Student: What are the target and the starting design?

Tutor: The target is a DUF6883 domain-containing protein from Caulobacter: MKLPGGESVQIDPRKLVDYALSPTHPVGKHKARLFASRLGLTQADAPALEAALRIAAASQDATLIKSDAWGQRWQIDFMFQFGALSAMITSGWIVPADGSAVRLTSVFIARDPG

The starting design is an antibody Fv with a heavy chain (HC) and a light chain (LC): VH: QVQLQQSGAELMNPGASVKISCKSTGYNLLDYYTEWVKQRPGHGLEWMGEILYQVGIINHNEKFKGKAIFTADASSNTAYMELSSLTSEDSAVYYCARDEPEILSDVAYWGQGTLVTVSA VL: DVLMTQTPLSLPVSLGDQASISCRSSQTLLDMDDNNMLEWYLQKPGQSPKLLIYKASDRFSGVPDRVSGSGSGTDFTLKISRVEAEDLGVYYCFQAIEYPPTFGGGTKLEIK

In silico complex, binder last:
């Protein structure tokens, strides 16, 4: 099943540079540590991660996680290769009930299932 | 299995220094923050600071800057906190803890605590 | 620093009662992903704290379903639907959305 509206998504670059890839953000540092250790991917590489997220949103299978009055929350897991390293990325997306553009809500190195 | 084993209780004189160890098993301490937390008898919990040894990151609660020094030894998989210039206000149980980045939690796993008593 | 205020300070109960503990933060605990970054810990007598709840409502591994968290923004609640002896101790809320991370003052859950 594909992300509805996935061919035209919004990605706030601050969610990548200032948060998920930021080693100094008090919460984001946990995400950034895993991106660095698993992929060698740092803040300077945010454009590469953004490009991968846009491709995943348009092409990968997505899972509907939750539906409520505010809209639908979807998850896309995809394998991302960066140089010689690869890791599974989890991305969260919202499809707003008001019909506004689909946007990235979260991104992180996929959690170990168990 | 994740475990943090701390060194035993210490009875100290005022003005002395003490070094508390925190040995990690079930994970490589280089890959995780080690957190330090103070609990005075009958008081709550105070975050003292953290170390991520692999990349040389140390963050202090400003309250404990100059009081506590955080170090680690990768070969023994052991983190340390040294307390200096001890006073009665340093009498407390001290915990080490490990973060869990997958759930964004700073103090997900805890050591058993080390009681430090500074004599009057 | 973010101030974490817990009420009540002491909560006497009988076994089998429902218990409810409140935590209020001096500022929002929403992160950039719209998660409520509030954690709950239980410290049993003579033990170290143990993580119960993260992201306000998610149970940590091994935590029974009678323990639940709720709330958003600045106001959070921990509930225990049927108190058992193993639930007794001091409960702390915790934030790390800003440095320094801070704990609430604690709520002692004890038998009447």

Residues are numbered sequentially along each chain, not by an antibody scheme. All structures and outcomes here come from prediction, so real binding may differ.

Student: Where does the antibody sit?

Tutor: On a mostly helical site rich in basic residues. The target's helices supply Lys15, Tyr19, Val27, Lys29, His30, Lys31 and Arg33, among others. Its loops add Pro23, Pro26, Arg111 and Asp112, and a strand adds Thr105 and Ser106.

Student: What happens in the first round, with HC L104Q in CDR-H3?

Tutor: Predicted affinity is about the same, and the starting design stays. HC Leu104 lies against the target's Val27, His30 and Lys31, and glutamine still reaches Val27 and His30. Elsewhere, LC Asp33 trades its salt bridge with target Lys15 for a hydrogen bond to Tyr19. A polar side chain of similar size seems acceptable here.

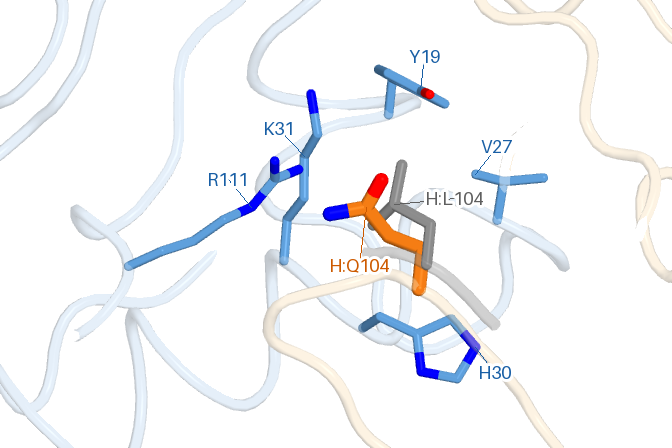
HC L104Q near target Val27, His30 and Lys31, with the old side chain gray, the new one orange and target residues blue. In every panel, a dashed line is a polar contact in that particular model; only those that persist from model to model count as bonds in the text.

Student: And LC E98R, in CDR-L3?

Tutor: It ranks worse and is dropped. Both side chains only graze target Pro26, and LC Asp33 makes the same trade as in the previous round, so the contacts explain little. Reversing the charge may be unfavorable near such a positive surface.

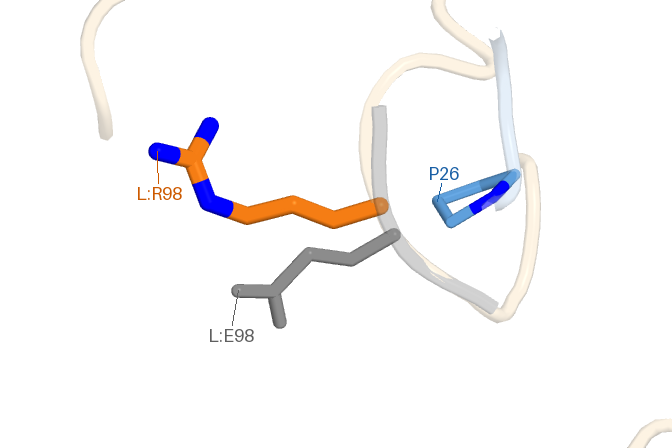
LC E98R beside target Pro26.

Student: How does LC M32F fare in CDR-L1?

Tutor: Predicted affinity is higher, making this the best design so far. Methionine rests against target Lys15 and Tyr19. Phenylalanine keeps the Tyr19 contact and the backbone hydrogen bond to Lys15, though it no longer packs against that lysine. With no new contact to credit, one inference is that a rigid aromatic ring suits Tyr19 better than a flexible chain.

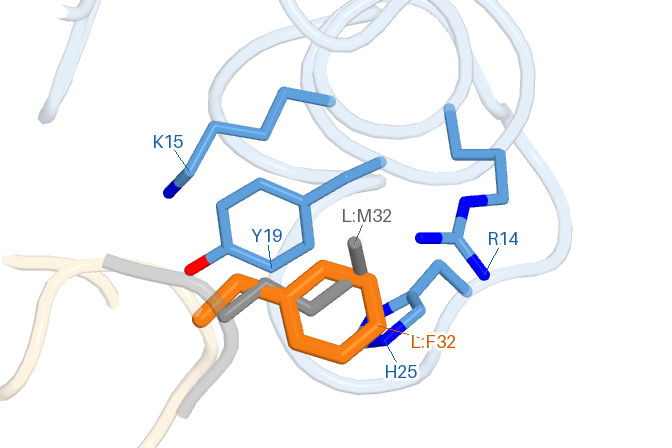
LC M32F with target Arg14, Lys15, Tyr19 and His25.

Student: What about HC D106Y in CDR-H3 together with LC D33N in CDR-L1?

Tutor: The pair ranks far worse, and neither is kept. HC Asp106 forms a salt bridge with target Lys29 and a hydrogen bond to His30, whereas tyrosine leans on Pro26 and Lys29 and bonds to the Pro26 backbone. LC Asp33 pairs with target Lys15 and Lys31, which asparagine replaces with a hydrogen bond to Lys15. HC Glu35 picks up Lys29, but that apparently cannot make up for the lost charges. We cannot divide the blame between the substitutions.

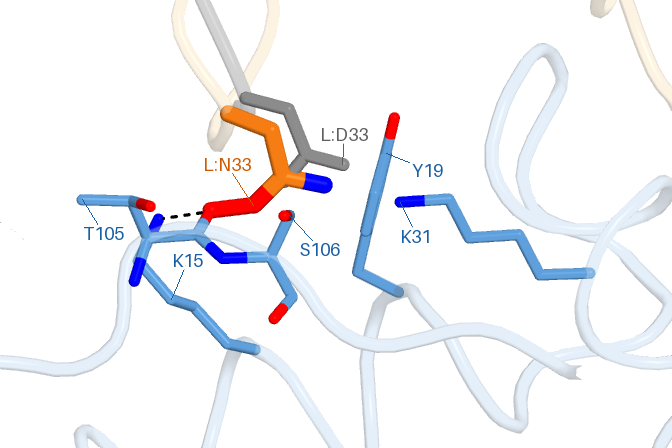
LC D33N with target Lys15, Tyr19, Lys31, Thr105 and Ser106.

Student: Does HC D31E, in CDR-H1, change anything?

Tutor: The ranking hardly moves, so aspartate stays. In the best design so far, this position hydrogen-bonds to target Arg33 through its backbone, which glutamate does equally well. HC Asp99 gains a salt bridge with Arg33, without evident benefit.

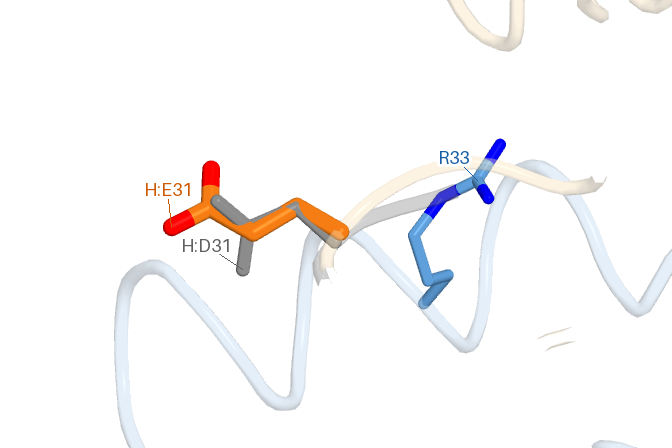
HC D31E beside target Arg33.

Student: What does LC D33M do on its own?

Tutor: Predicted affinity is far lower, and it is discarded. The complex has no reliable predicted arrangement, so new contacts cannot be described. Methionine has no charge to offer target Lys15 and Lys31, suggesting that the aspartate's salt bridges help hold the antibody in place.

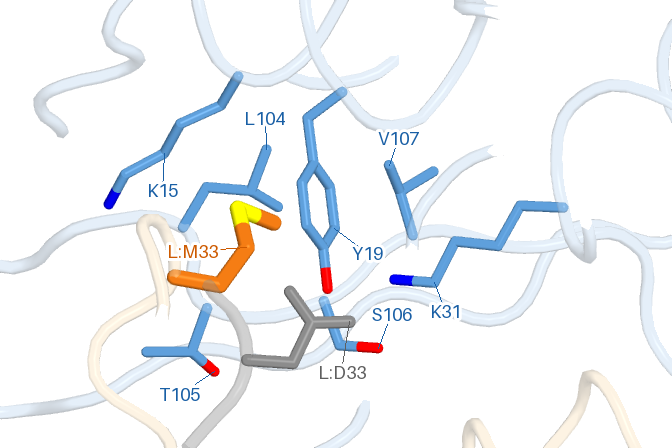
LC D33M with target Lys15, Tyr19, Lys31 and Ser106 among its neighbors.

Student: And HC D99G with HC D106R, both in CDR-H3?

Tutor: That round ranks far worse and is set aside. Again the antibody cannot be placed with confidence. Both aspartates hydrogen-bond to target His30, and HC Asp106 also pairs with Lys29. Glycine removes one side chain, while arginine brings a positive charge toward the lysine. Either could be responsible.

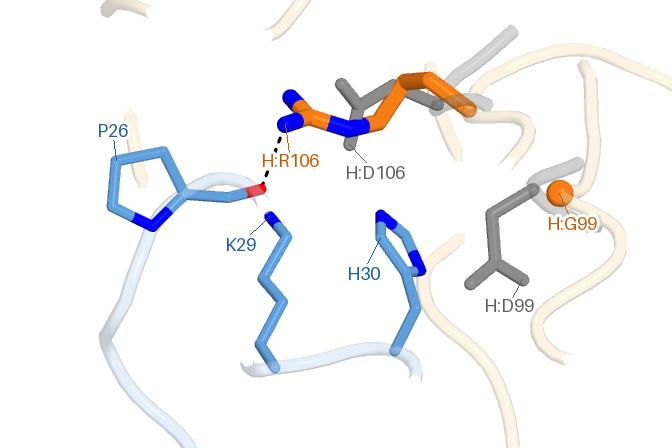
HC D99G and D106R near target Pro26, Lys29 and His30.

Student: How does LC E98V compare?

Tutor: It ranks about level, and glutamate remains. Valine just brushes target Pro26, as glutamate does. The negative charge therefore looks dispensable, and arginine's earlier cost may come from its positive charge or its length.

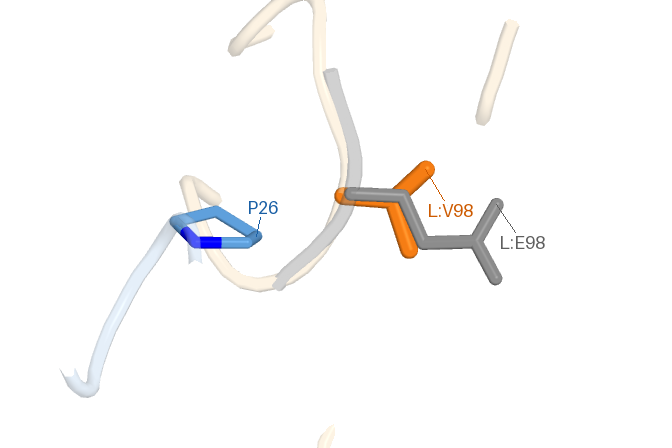
LC E98V beside target Pro26.

Student: What comes of HC Y33N, in CDR-H1?

Tutor: It ranks better and joins LC Phe32 in the best design so far. Tyrosine lies against target Lys29 and hydrogen-bonds to the Pro23 backbone, while asparagine only skims Lys29. However, HC Val55 now settles against Pro23. Perhaps the smaller residue lets CDR-H2 approach more closely, so giving up a direct contact can pay.

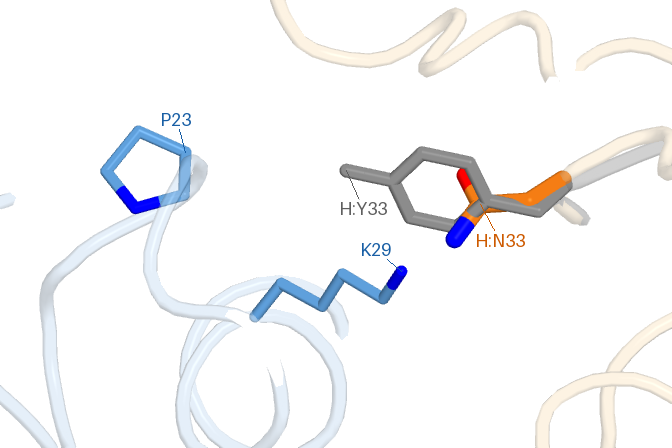
HC Y33N with target Pro23 and Lys29.

Student: What about HC L104F?

Tutor: Predicted affinity is lower, so leucine stays. Here leucine contacts target Val27 and His30, while phenylalanine contacts His30 and Lys31. Several neighbors gain contacts, including LC Ile97 with Val27, but LC Phe32 loses one with target Arg14. Since glutamine is tolerated, the ring's bulk or shape is a likelier problem than any change in polarity.

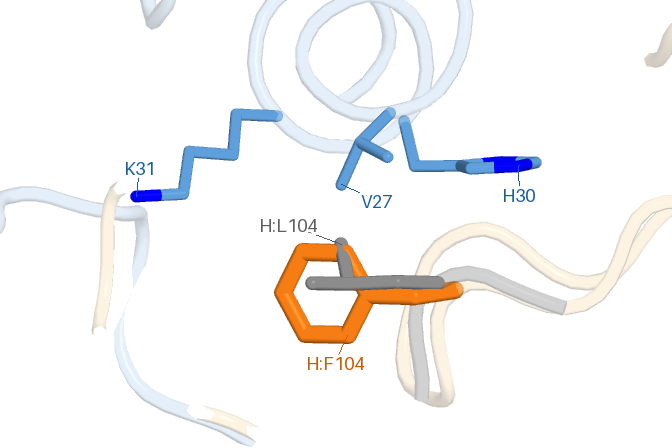
HC L104F with target Val27, His30 and Lys31.

Student: And LC D33Y?

Tutor: It ranks far worse and is not carried forward. Tyrosine packs against target Lys15, Tyr19, Thr105 and Ser106 and bonds to the Lys15 backbone, but the salt bridges with Lys15 and Lys31 disappear. So do the backbone hydrogen bonds from LC Phe32 and HC Asp31. Together with the methionine result, this suggests that packing cannot replace the small acidic side chain.

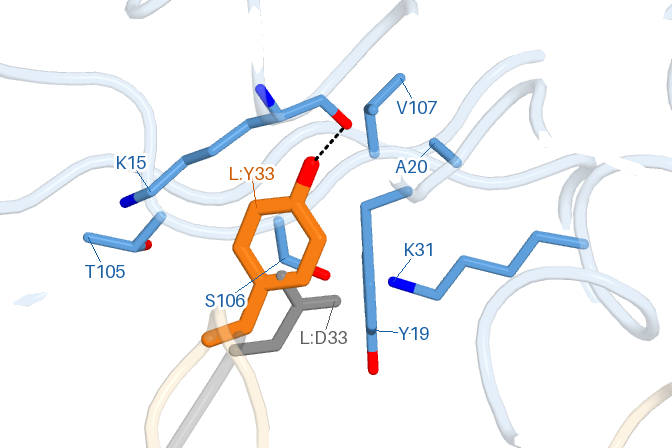
LC D33Y with target Lys15, Tyr19, Lys31, Thr105 and Ser106 among its neighbors.

Student: How does HC L52Q do in CDR-H2?

Tutor: Predicted affinity is essentially unchanged, and leucine is retained. It sits loosely by target Pro23, Thr24 and Lys29, and glutamine is similarly loose by Pro23 and Lys29. Such light contact probably asks little of the side chain. HC Asp31 also loses its backbone bond to target Arg33, at no clear cost.

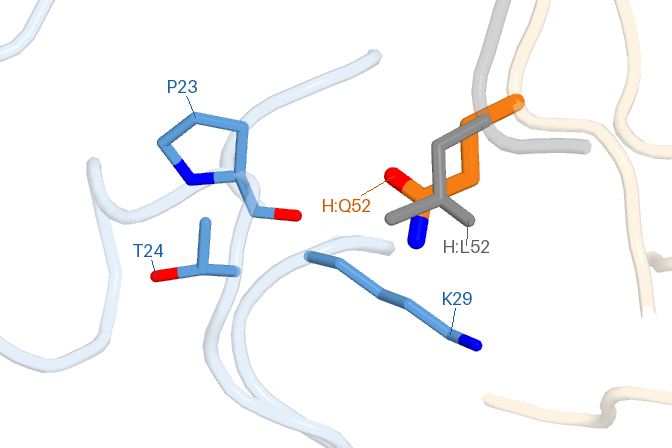
HC L52Q near target Pro23, Thr24 and Lys29.

Student: What if HC N33Y is combined with HC D106H?

Tutor: The combination ranks far worse, so both are dropped. Tyrosine recovers its old contacts with target Pro23 and Lys29, and HC Val55 comes away from Pro23. Histidine hydrogen-bonds to target Lys29 and His30 but lacks the salt bridge. Undoing an earlier gain probably costs something, and losing the acid may add to it.

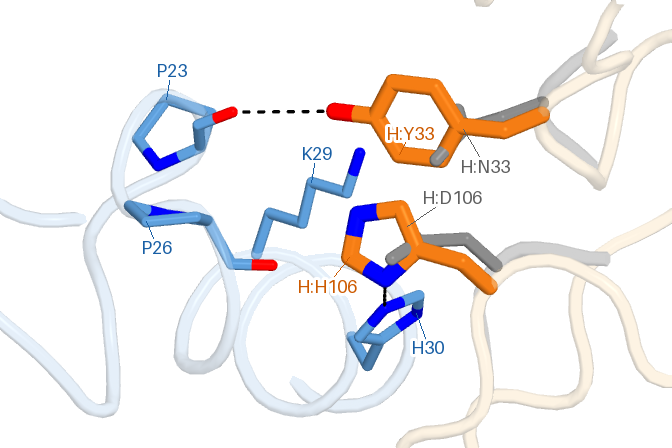
HC N33Y and D106H with target Pro23, Pro26, Lys29 and His30.

Student: And HC D31Y?

Tutor: There is no clear difference in rank, so it is not adopted. Tyrosine keeps the backbone hydrogen bond to target Arg33. As with glutamate, the side chain's identity seems to matter little.

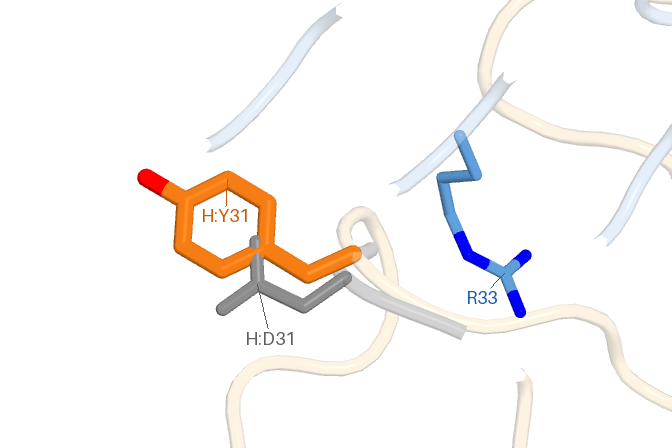
HC D31Y beside target Arg33.

Student: What happens with HC P101G in CDR-H3 plus LC I97W in CDR-L3?

Tutor: Predicted affinity is far lower, and neither is kept. The prediction settles on no dependable complex. HC Pro101 nestles against target His30 and Leu34, and glycine would remove that packing and loosen the loop. LC Ile97 is only lightly in contact with target Pro26 and Val27, but tryptophan might crowd them. This round cannot separate those explanations.

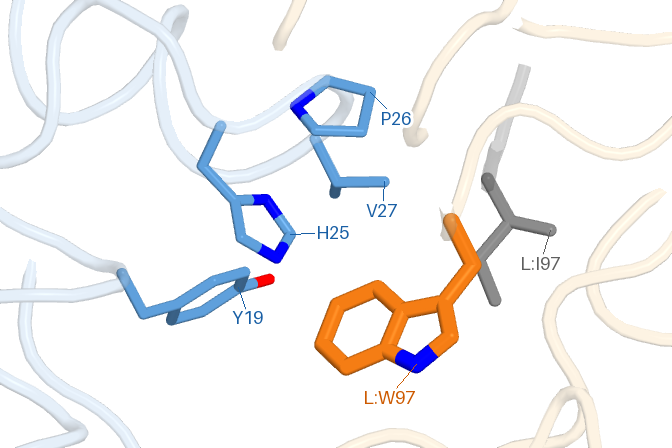
LC I97W near target Tyr19, His25, Pro26 and Val27.

Student: And HC D31S in CDR-H1 with HC E102Q in CDR-H3?

Tutor: Together they rank better, and both are kept. Serine loses the backbone bond to target Arg33 and only grazes it. HC Glu102 has a salt bridge with target Arg38 and a backbone bond to Arg111, whereas glutamine packs against Arg111 and Asp112 and hydrogen-bonds to Asp112. LC Tyr54 also gains a hydrogen bond to Arg111. A neutral amide may suit the acidic Asp112 better, but neither substitution is tested alone.

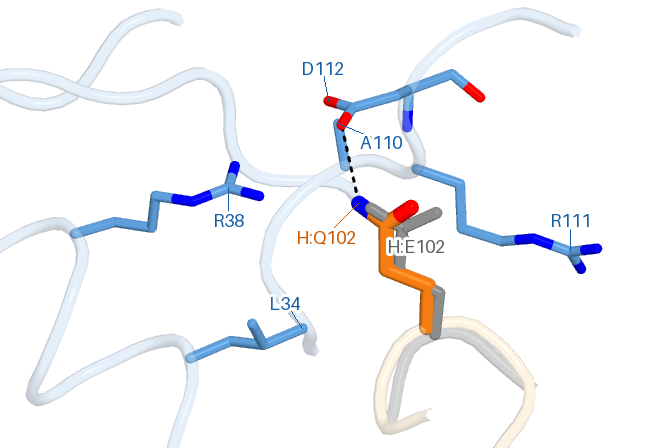
HC E102Q with target Leu34, Arg38, Ala110, Arg111 and Asp112.

Student: Which design is best overall?

Tutor: The one carrying LC M32F and HC D31S, Y33N and E102Q. It ranks far better than the start, and its interface is predicted with confidence: VH: QVQLQQSGAELMNPGASVKISCKSTGYNLLSYNTEWVKQRPGHGLEWMGEILYQVGIINHNEKFKGKAIFTADASSNTAYMELSSLTSEDSAVYYCARDEPQILSDVAYWGQGTLVTVSA VL: DVLMTQTPLSLPVSLGDQASISCRSSQTLLDFDDNNMLEWYLQKPGQSPKLLIYKASDRFSGVPDRVSGSGSGTDFTLKISRVEAEDLGVYYCFQAIEYPPTFGGGTKLEIK

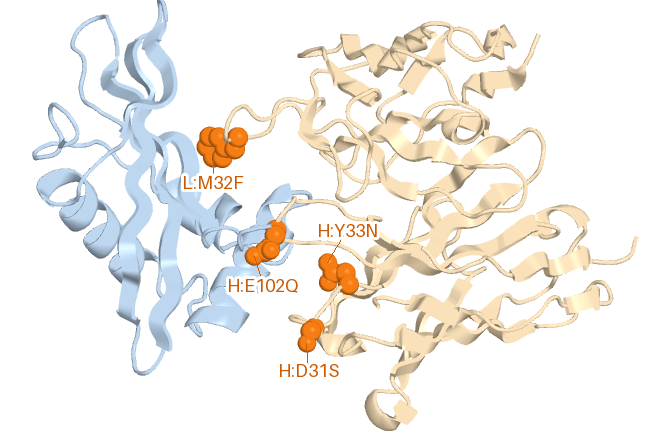
The whole final complex, with the target pale blue, the binder pale orange and side chains that differ from the start as orange spheres.

Student: So what does this target want from a binder?

Tutor: The predictions favor acids facing its lysines and His30. The clearest case is LC Asp33, between target Lys15 and Lys31. HC Asp106 at Lys29 and His30 also looks worth keeping, as do HC Asp99 and Pro101 at His30, though these change only alongside other substitutions. HC Glu50, which pairs with Lys29, is untested.

Around that core, the predictions favor an aromatic LC Phe32 against target Tyr19, a small HC Asn33, and a medium-sized side chain at HC position 104. HC Gln102 near target Asp112 is favored in combination with HC Ser31, so not every acid is needed. HC positions 31 and 52 appear permissive. Avoid replacing the central aspartates, even for extra packing, and avoid phenylalanine at HC position 104 or arginine at LC position 98.